Designing a nanobody against an AraC family ligand binding domain

Our target is an AraC family ligand binding domain-containing protein from Savagea, possibly just one domain of it.

Here is the target: MQKYHIPKQSKKVQAIIQSPPLHVMTVQLKEGEQLAKHQVGRHVLIIVREGRVIFEGESGTFPLTQDDVFHMHPDTPHSVTAVEDTQFFLIQYDE

And here is the starting nanobody: QVQLQESGGGSVQAGGSLRLSCVASGSSFRLLMMDWYRQAPGKQRELVAGILSKGTLIYGDFVKGRFTISRDNAKNTVYLQMDSLKPEDTAVYYCAAFYRISRNRREDYWGHGTQVTVSS

In silico complex, binder last:
Amino acid sequence: MQKYHIPKQSKKVQAIIQSPPLHVMTVQLKEGEQLAKHQVGRHVLIIVREGRVIFEGESGTFPLTQDDVFHMHPDTPHSVTAVEDTQFFLIQYDE
Amino acid sequence: QVQLQESGGGSVQAGGSLRLSCVASGSSFRLLMMDWYRQAPGKQRELVAGILSKGTLIYGDFVKGRFTISRDNAKNTVYLQMDSLKPEDTAVYYCAAFYRISRNRREDYWGHGTQVTVSS
């Protein structure tokens, strides 16, 4: 069993766990900030810590808050927009 | 309390256009975003378009450049210009506004909806 600490001051994308097949990062976006469309070759889970963020892809547009868990299959193109200052966990799993 | 009043819905032939309006009243809270959602019978409500307080625009993928959201701050009004309408755009369209009330509290407000019907 291991506990990982999230730094008080973290980068926009901060690696927390790098232990294949498991990868955990935090992402911090300021209000109105966007991440351009891209895709990842892993399963991705998004869990919002604080704020509200919108994920956009060909299958829909998904507003997310702390009440949501969001899953993307490998190679799902998406873009991201922060509605307010937002932090979320980005959890990736290799198959 | 925030109140949202939609207008501009109606019936139109495929390929036609409609302009929806939504007037927001009654708040000094921090506005984060104003949106248009739609819901067709038997379907989930889906985001059509949004405009953040700082002006960033968001469109549902199905819009494909056919709709334009805009805002008139002087009138506290958000608009949805809908062009090249298709029968699958038939739905009730809802205006929504999202506010930050305090550090730990956010509130979502919804209009009553306006019907859009597109006939082939």
């Amino acid at each position: 069993m291991q506990k990982y600490h999230i730094p008080k001051q973290s980068k926009k994308v901060q690696a927390i766990i790098q232990s294949p097949p498991l990868h955990v990062m935090t992402v911090q976006l300021k209000e109105g900030e966007q991440l351009a469309k891209h895709q990842v070759g892993r399963h991705v889970l998004i869990i919002v810590r604080e704020g509200r963020v919108i994920f956009e892809g060909e299958s829909g547009t998904f507003p997310l808050t702390q009440d949501d868990v969001f899953h993307m299959h490998p190679d799902t193109p998406h873009s991201v927009t922060a509605v307010e200052d937002t932090q979320f966990f980005l959890i990736q799993y290799d198959e | 309390q925030v109140q949202l009043q939609e207008s501009g819905g109606g019936s139109v032939q495929a390929g036609g256009s409609l302009r929806l309006s939504c007037v927001a009243s009654g708040s000094s809270f921090r506005l984060l975003m104003m949106d248009w959602y739609r819901q067709a019978p038997g379907k989930q409500r889906e985001l059509v378009a949004g405009i953040l307080s700082k002006g960033t625009l968001i469109y549902g993928d199905f819009v494909k450049g056919r709709f334009t959201i805009s805002r008139d701050n002087a009138k506290n009004t958000v608009y949805l210009q809908m062009d090249s309408l298709k029968p699958e755009d038939t739905a009730v369209y809802y205006c929504a506004a999202f506010y930050r009330i305090s550090r730990n509290r956010r509130e979502d407000y919804w209009g009553h909806g306006t019907q859009v019907t597109v006939s082939s």

The site we will look at is a patch of strands and loops, spanning parts of target residues 31–34, 52–63 and 81–84. Numbering runs sequentially along each chain, with no antibody scheme. Every structure and outcome comes from a computer prediction, not from a measurement. A script chooses the edits, all in the binder, and we compare each design with the best so far, the incumbent.

Design 1. We begin with R100Y/D108S, in CDR3, and the pair is predicted to impair binding. It trades a positive and a negative side chain for neutral ones. Neither this design nor the starting nanobody can be placed reliably on the target, so we have no contacts to explain the result. The start remains our incumbent.

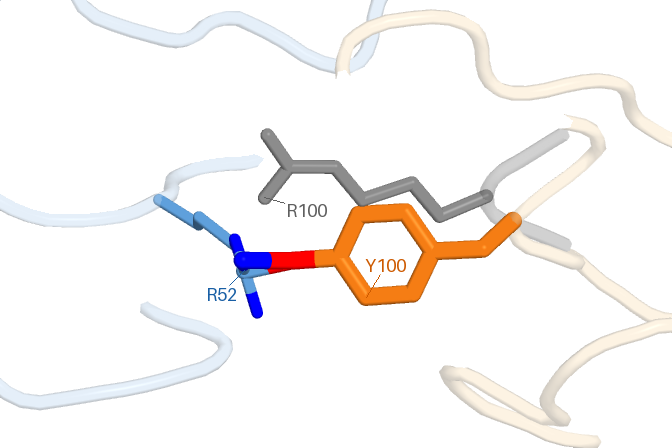
R100Y near target Arg52, with the old binder laid onto the new pose; in close-ups, old side chains are gray, new ones orange and target residues blue. In every panel, a dashed line is a polar contact in that particular model; the text counts only contacts that most of the models share.

Design 2. S53A, in CDR2, gives a better predicted binder. We now have a credible pose, in which the binder's Ala53 just grazes target Glu31. So light a touch hardly explains the gain; perhaps removing the hydroxyl helps the loop settle. This becomes the incumbent.

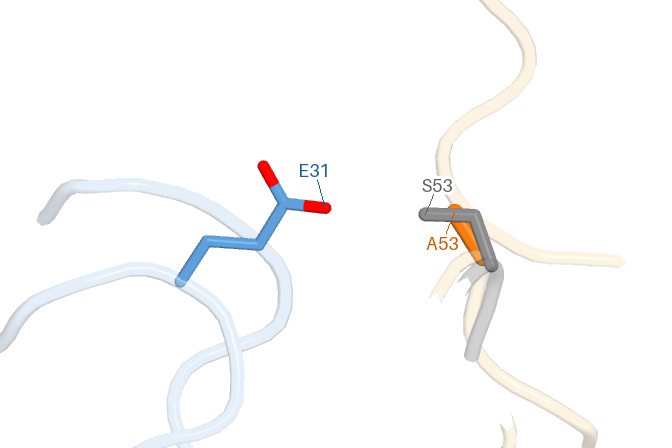
S53A beside target Glu31.

Design 3. With T56I/F98Y, the modelled interaction gets stronger. In CDR2, Thr56 only brushed target Gly32, Gln34 and Thr81, whereas the more hydrophobic Ile56 rests against Gly32 and Thr81. In CDR3, Phe98 lay against target Arg52 and Val83. Tyr98 does too, but also reaches target Glu84 and hydrogen-bonds to it, a natural job for the added hydroxyl.

Elsewhere, binder Lys54 gains a hydrogen bond to the backbone of target Glu31, the backbone of binder Tyr59 bonds to target Thr61, and binder Arg106 pairs with target Glu50. Binder Ile58 slips off target Thr81. We cannot divide the credit between the edits, and both go forward.

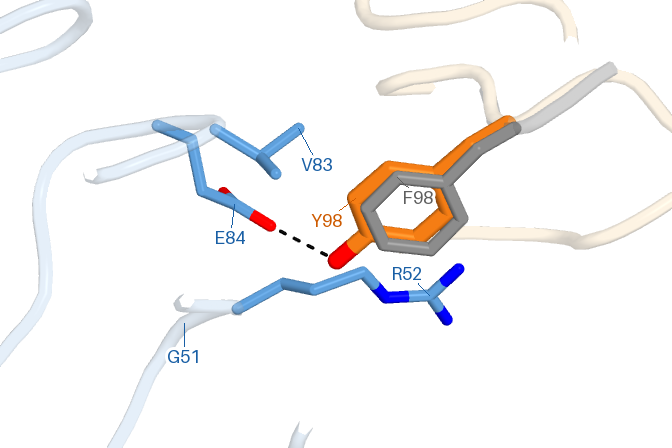
F98Y with target Gly51, Arg52, Val83 and Glu84.

Design 4. Next comes R100K/N104R, in CDR3, which ranks better. Neither position touches the target consistently, before or after, and binder Arg106 actually loses its salt bridge to target Glu50. The added positive charge might suit a site rich in glutamates, but the contacts do not explain the gain. We keep both edits.

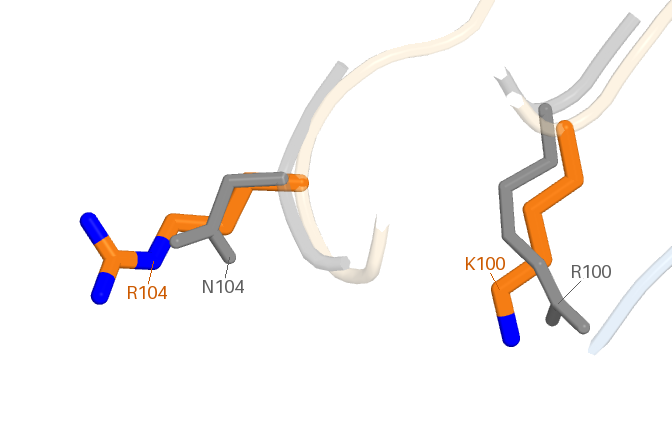
R100K/N104R, with no target residue close enough to draw.

Design 5. L32M/K54H makes a much poorer predicted binder. In the incumbent, Leu32 of CDR1 leans on target Glu84, while Lys54 of CDR2 lies along target Glu31 and bonds to its backbone. After the edits, no reliable pose remains. Histidine is shorter than lysine and mostly uncharged, so it may be a poor substitute here, though methionine could also be responsible. We discard the pair.

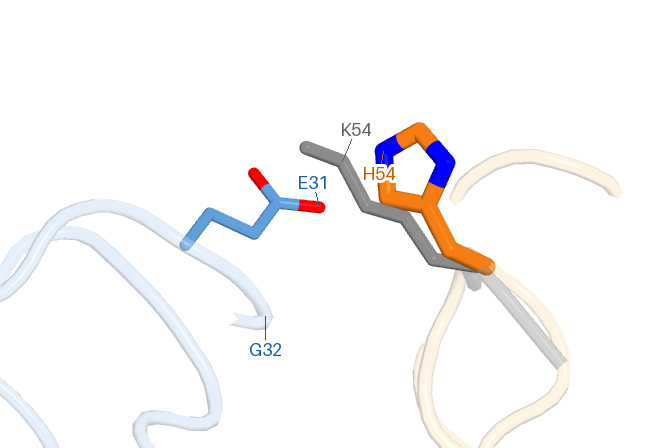
K54H near target Glu31 and Gly32, with the variant laid onto the earlier design's pose.

Design 6. S102T, in CDR3, is predicted to impair binding severely. Ser102 has no lasting contact with the target, yet with one extra methyl group the binder can no longer be placed with confidence. Threonine's branching may disturb the loop's shape; the contacts offer no answer. Serine stays.

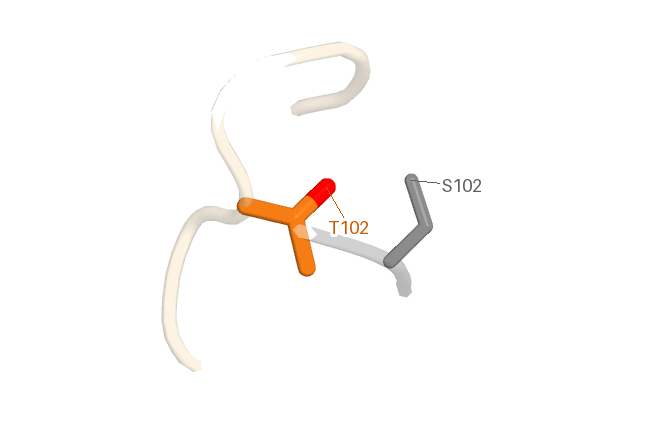
S102T, with the variant laid onto the earlier design's pose and no target residue close enough to draw.

Design 7. Now take Y98L/R106F, both in CDR3: the modelled interaction gets far weaker. In the incumbent, these positions converge on target Glu84, Tyr98 with a hydrogen bond and Arg106 with close packing and a salt bridge. Leucine and phenylalanine can supply neither polar interaction, which plausibly explains why a dependable pose disappears. The incumbent stands.

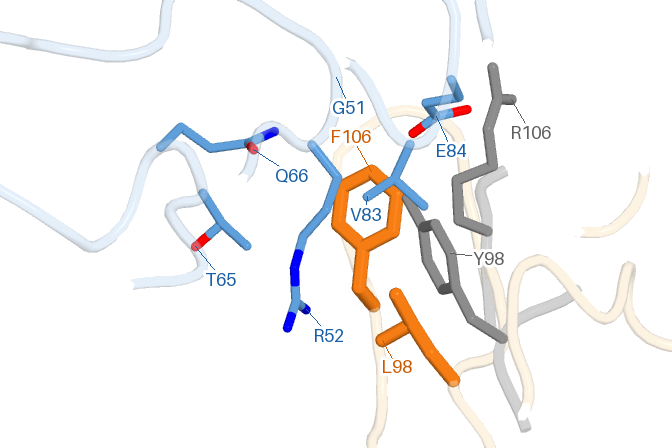
Y98L/R106F with target Gly51, Arg52, Thr65, Gln66, Val83 and Glu84.

Design 8. L52H/I56T, in CDR2, ranks far worse. Binder Leu52 sat against target Val83, and binder Ile56 against target Gly32 and Thr81. Both become more polar, and the pose becomes uncertain. We can infer that this surface prefers hydrophobic partners, but not which edit costs more. Neither is kept.

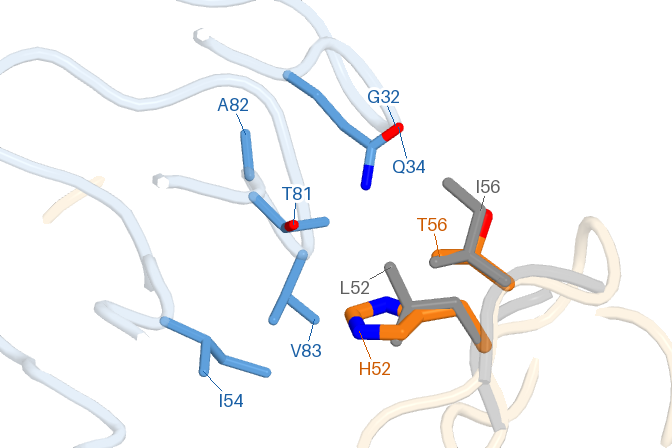
L52H/I56T near target Gly32, Gln34, Ile54, Thr81, Ala82 and Val83, with the variant laid onto the earlier design's pose.

Design 9. Y98M/D108T, in CDR3, yields a far poorer predicted binder. Met98 still touches target Arg52 but gives up tyrosine's contacts with Val83 and Glu84. Binder Asp108 formed a salt bridge with that same arginine, while Thr108 makes no lasting contact.

The loop's other contacts shift too. Binder Arg103 pairs with target Glu50, but binder Arg106 leaves its seat on target Glu84 and crowds target Arg52, putting positive beside positive. The new salt bridge apparently cannot compensate, and we drop both edits.

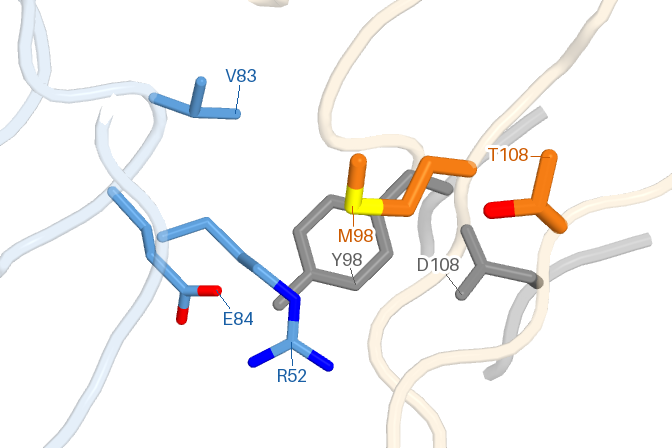
Y98M/D108T with target Arg52, Val83 and Glu84.

Design 10. L31I, in CDR1, is predicted to improve binding. Neither leucine nor isoleucine engages the target steadily here, so the contacts leave this unexplained. An indirect effect on the loop, between binder Arg30 and Leu32, is possible. We have a new incumbent.

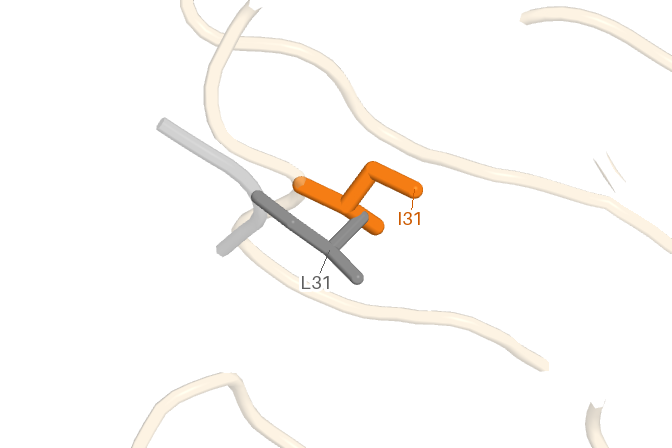
L31I, with no target residue close enough to draw.

Design 11. With I58L, in CDR2, the modelled interaction gets weaker. In the incumbent, Ile58 fits against target Ile54 and Glu56 and is back in touch with Thr81. Leucine holds on to Ile54 and Glu56 but misses Thr81. These side chains are the same size, so the position of the branch probably matters. We keep isoleucine.

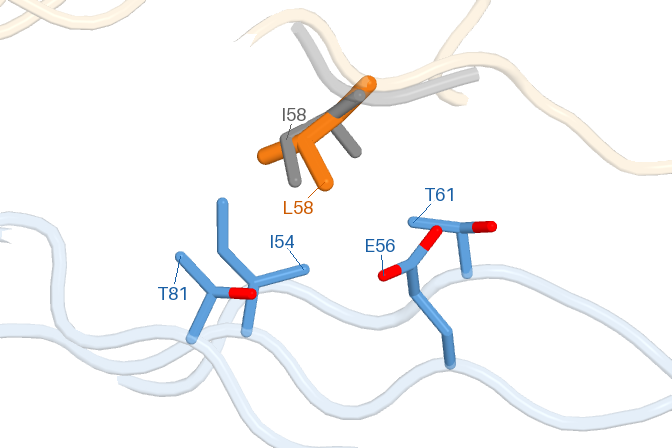
I58L with target Ile54, Glu56, Thr61 and Thr81.

Design 12. Y98N, in CDR3, ranks much worse. Asn98 retains the contact with target Arg52, but loses Val83, Glu84 and the hydrogen bond. In the framework, binder Leu47 also comes away from target Pro63. Asparagine can donate hydrogen bonds, but it seems too short to deliver one here. Tyrosine stays.

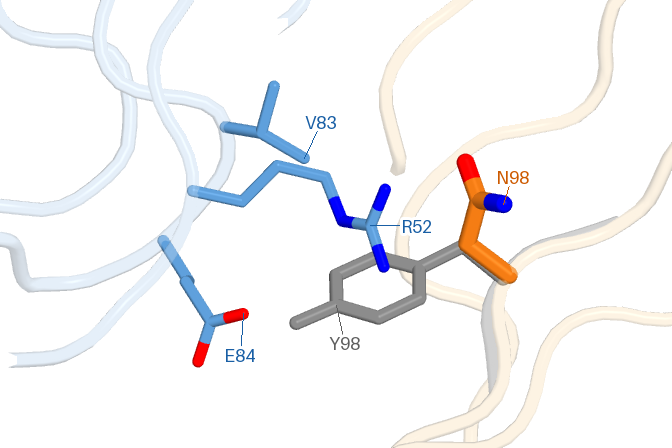
Y98N with target Arg52, Val83 and Glu84.

Design 13. L32I/Y98H is predicted to impair binding greatly. In CDR1, Ile32 keeps leucine's contact with target Glu84 and adds Val83. In CDR3, His98 touches only target Arg52, suggesting that a smaller ring cannot stand in for tyrosine. That fits the asparagine result, although we cannot separate these edits. Both are set aside.

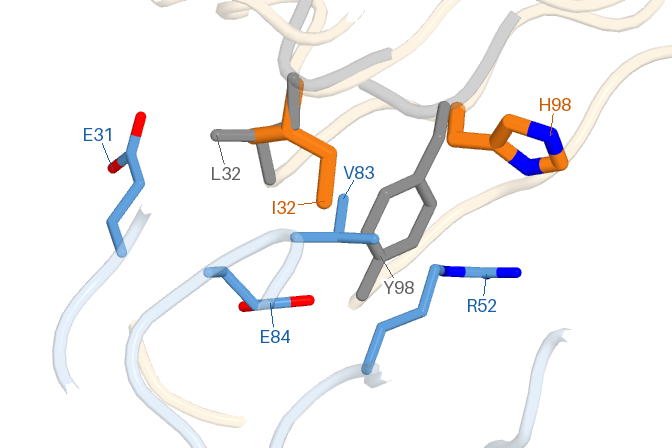
L32I/Y98H with target Glu31, Arg52, Val83 and Glu84.

Design 14. For R30E/L52F, the modelled interaction is much weaker. Arg30, in CDR1, formed a salt bridge with target Glu31; glutamate reverses the charge and no longer engages the target. In CDR2, Phe52 extends leucine's contact with target Val83 to Ile54 and Thr81.

Meanwhile, binder Lys54 loses its bond to the target Glu31 backbone, binder Ile56 leaves target Thr81, and binder Leu47 leaves target Pro63. The bulky ring may displace its neighbours, the reversed charge may be repelled, or both. The incumbent holds.

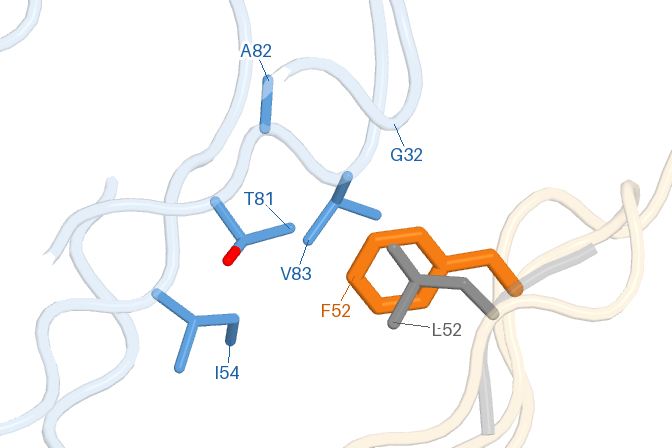
L52F with target Gly32, Ile54, Thr81, Ala82 and Val83.

Design 15. Y98L, this time alone, gives a far poorer predicted binder. Leu98 reaches target Arg52 but neither Val83 nor Glu84. Binder Leu47 loses target Pro63, and the backbone bond from binder Tyr59 to target Thr61 goes too. So hydrophobicity alone appears insufficient at 98, and this edit could account for much of the loss in design 7. We leave it behind.

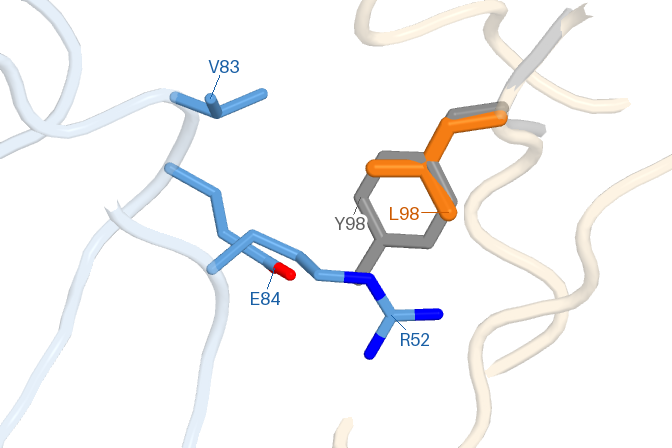
Y98L with target Arg52, Val83 and Glu84.

Design 16. Y59D, in CDR2, ranks far worse. The backbone hydrogen bond to target Thr61 survives, as it needs no particular side chain. Nearby, binder Ile56 picks up target Gln34, while binder Ile58 loses target Glu56. These small shifts do not fully explain the drop. Tyrosine may support the loop, or a new negative charge may be unwelcome near this acidic surface. We retain Tyr59.

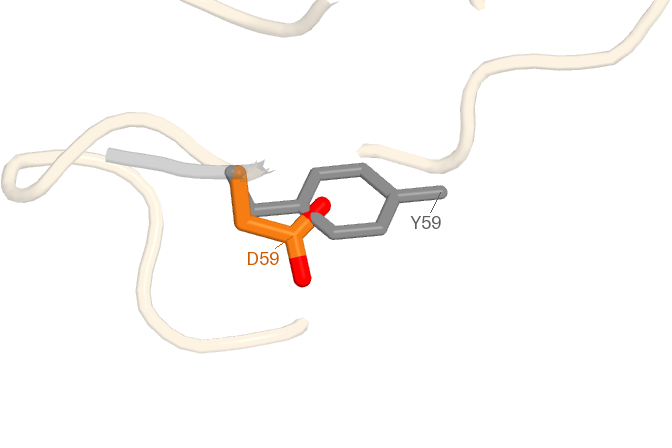
Y59D, with no target residue close enough to draw.

Our overall best is therefore design 10, carrying L31I/S53A/T56I/F98Y/R100K/N104R. It is a far better predicted binder than the start, with a confidently modelled interface.

Here is its sequence: QVQLQESGGGSVQAGGSLRLSCVASGSSFRILMMDWYRQAPGKQRELVAGILAKGILIYGDFVKGRFTISRDNAKNTVYLQMDSLKPEDTAVYYCAAYYKISRRRREDYWGHGTQVTVSS

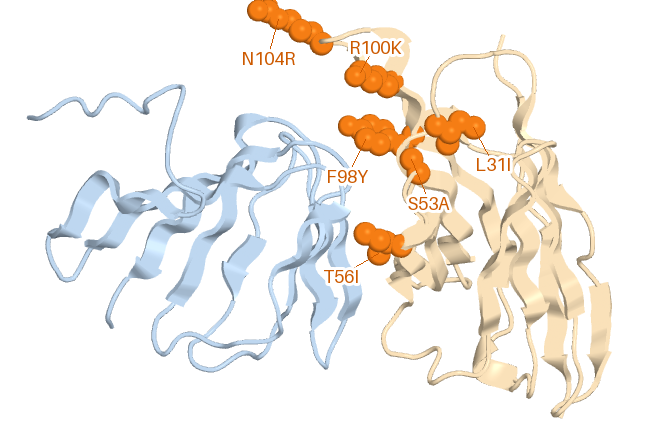
The final complex, with the target pale blue, the binder pale orange and side chains that differ from the start as orange spheres.

So what does this target want? The predictions favor, most clearly, a tyrosine at binder position 98, long enough to lie across target Arg52 and Val83 and hydrogen-bond to Glu84. They also favor complementary charges: binder Arg106 for target Glu84, binder Asp108 for target Arg52, and binder Arg30 and Lys54 at target Glu31. Those residues were only changed in paired edits, so their individual worth is less certain.

Across target Ile54, Thr81 and Val83, the preference is for aliphatic side chains of the proper shape: binder Leu52, Ile56 and Ile58, joined by Met33. Binder Leu32 rests on target Glu84, while binder Leu47, Asp61 and the Tyr59 backbone meet the target stretch from Ser59 to Pro63.

The predictions argue against smaller or nonaromatic residues at binder position 98, leucine at 58, aspartate at 59 and threonine at 102. More tentatively, they discourage removing the charge partners, making the CDR2 contacts polar or adding bulk at binder position 52. Finally, they favor binder Ile31, Ala53 and the Lys100/Arg104 pair, which remind us that residues with little or no target contact can still change predicted binding.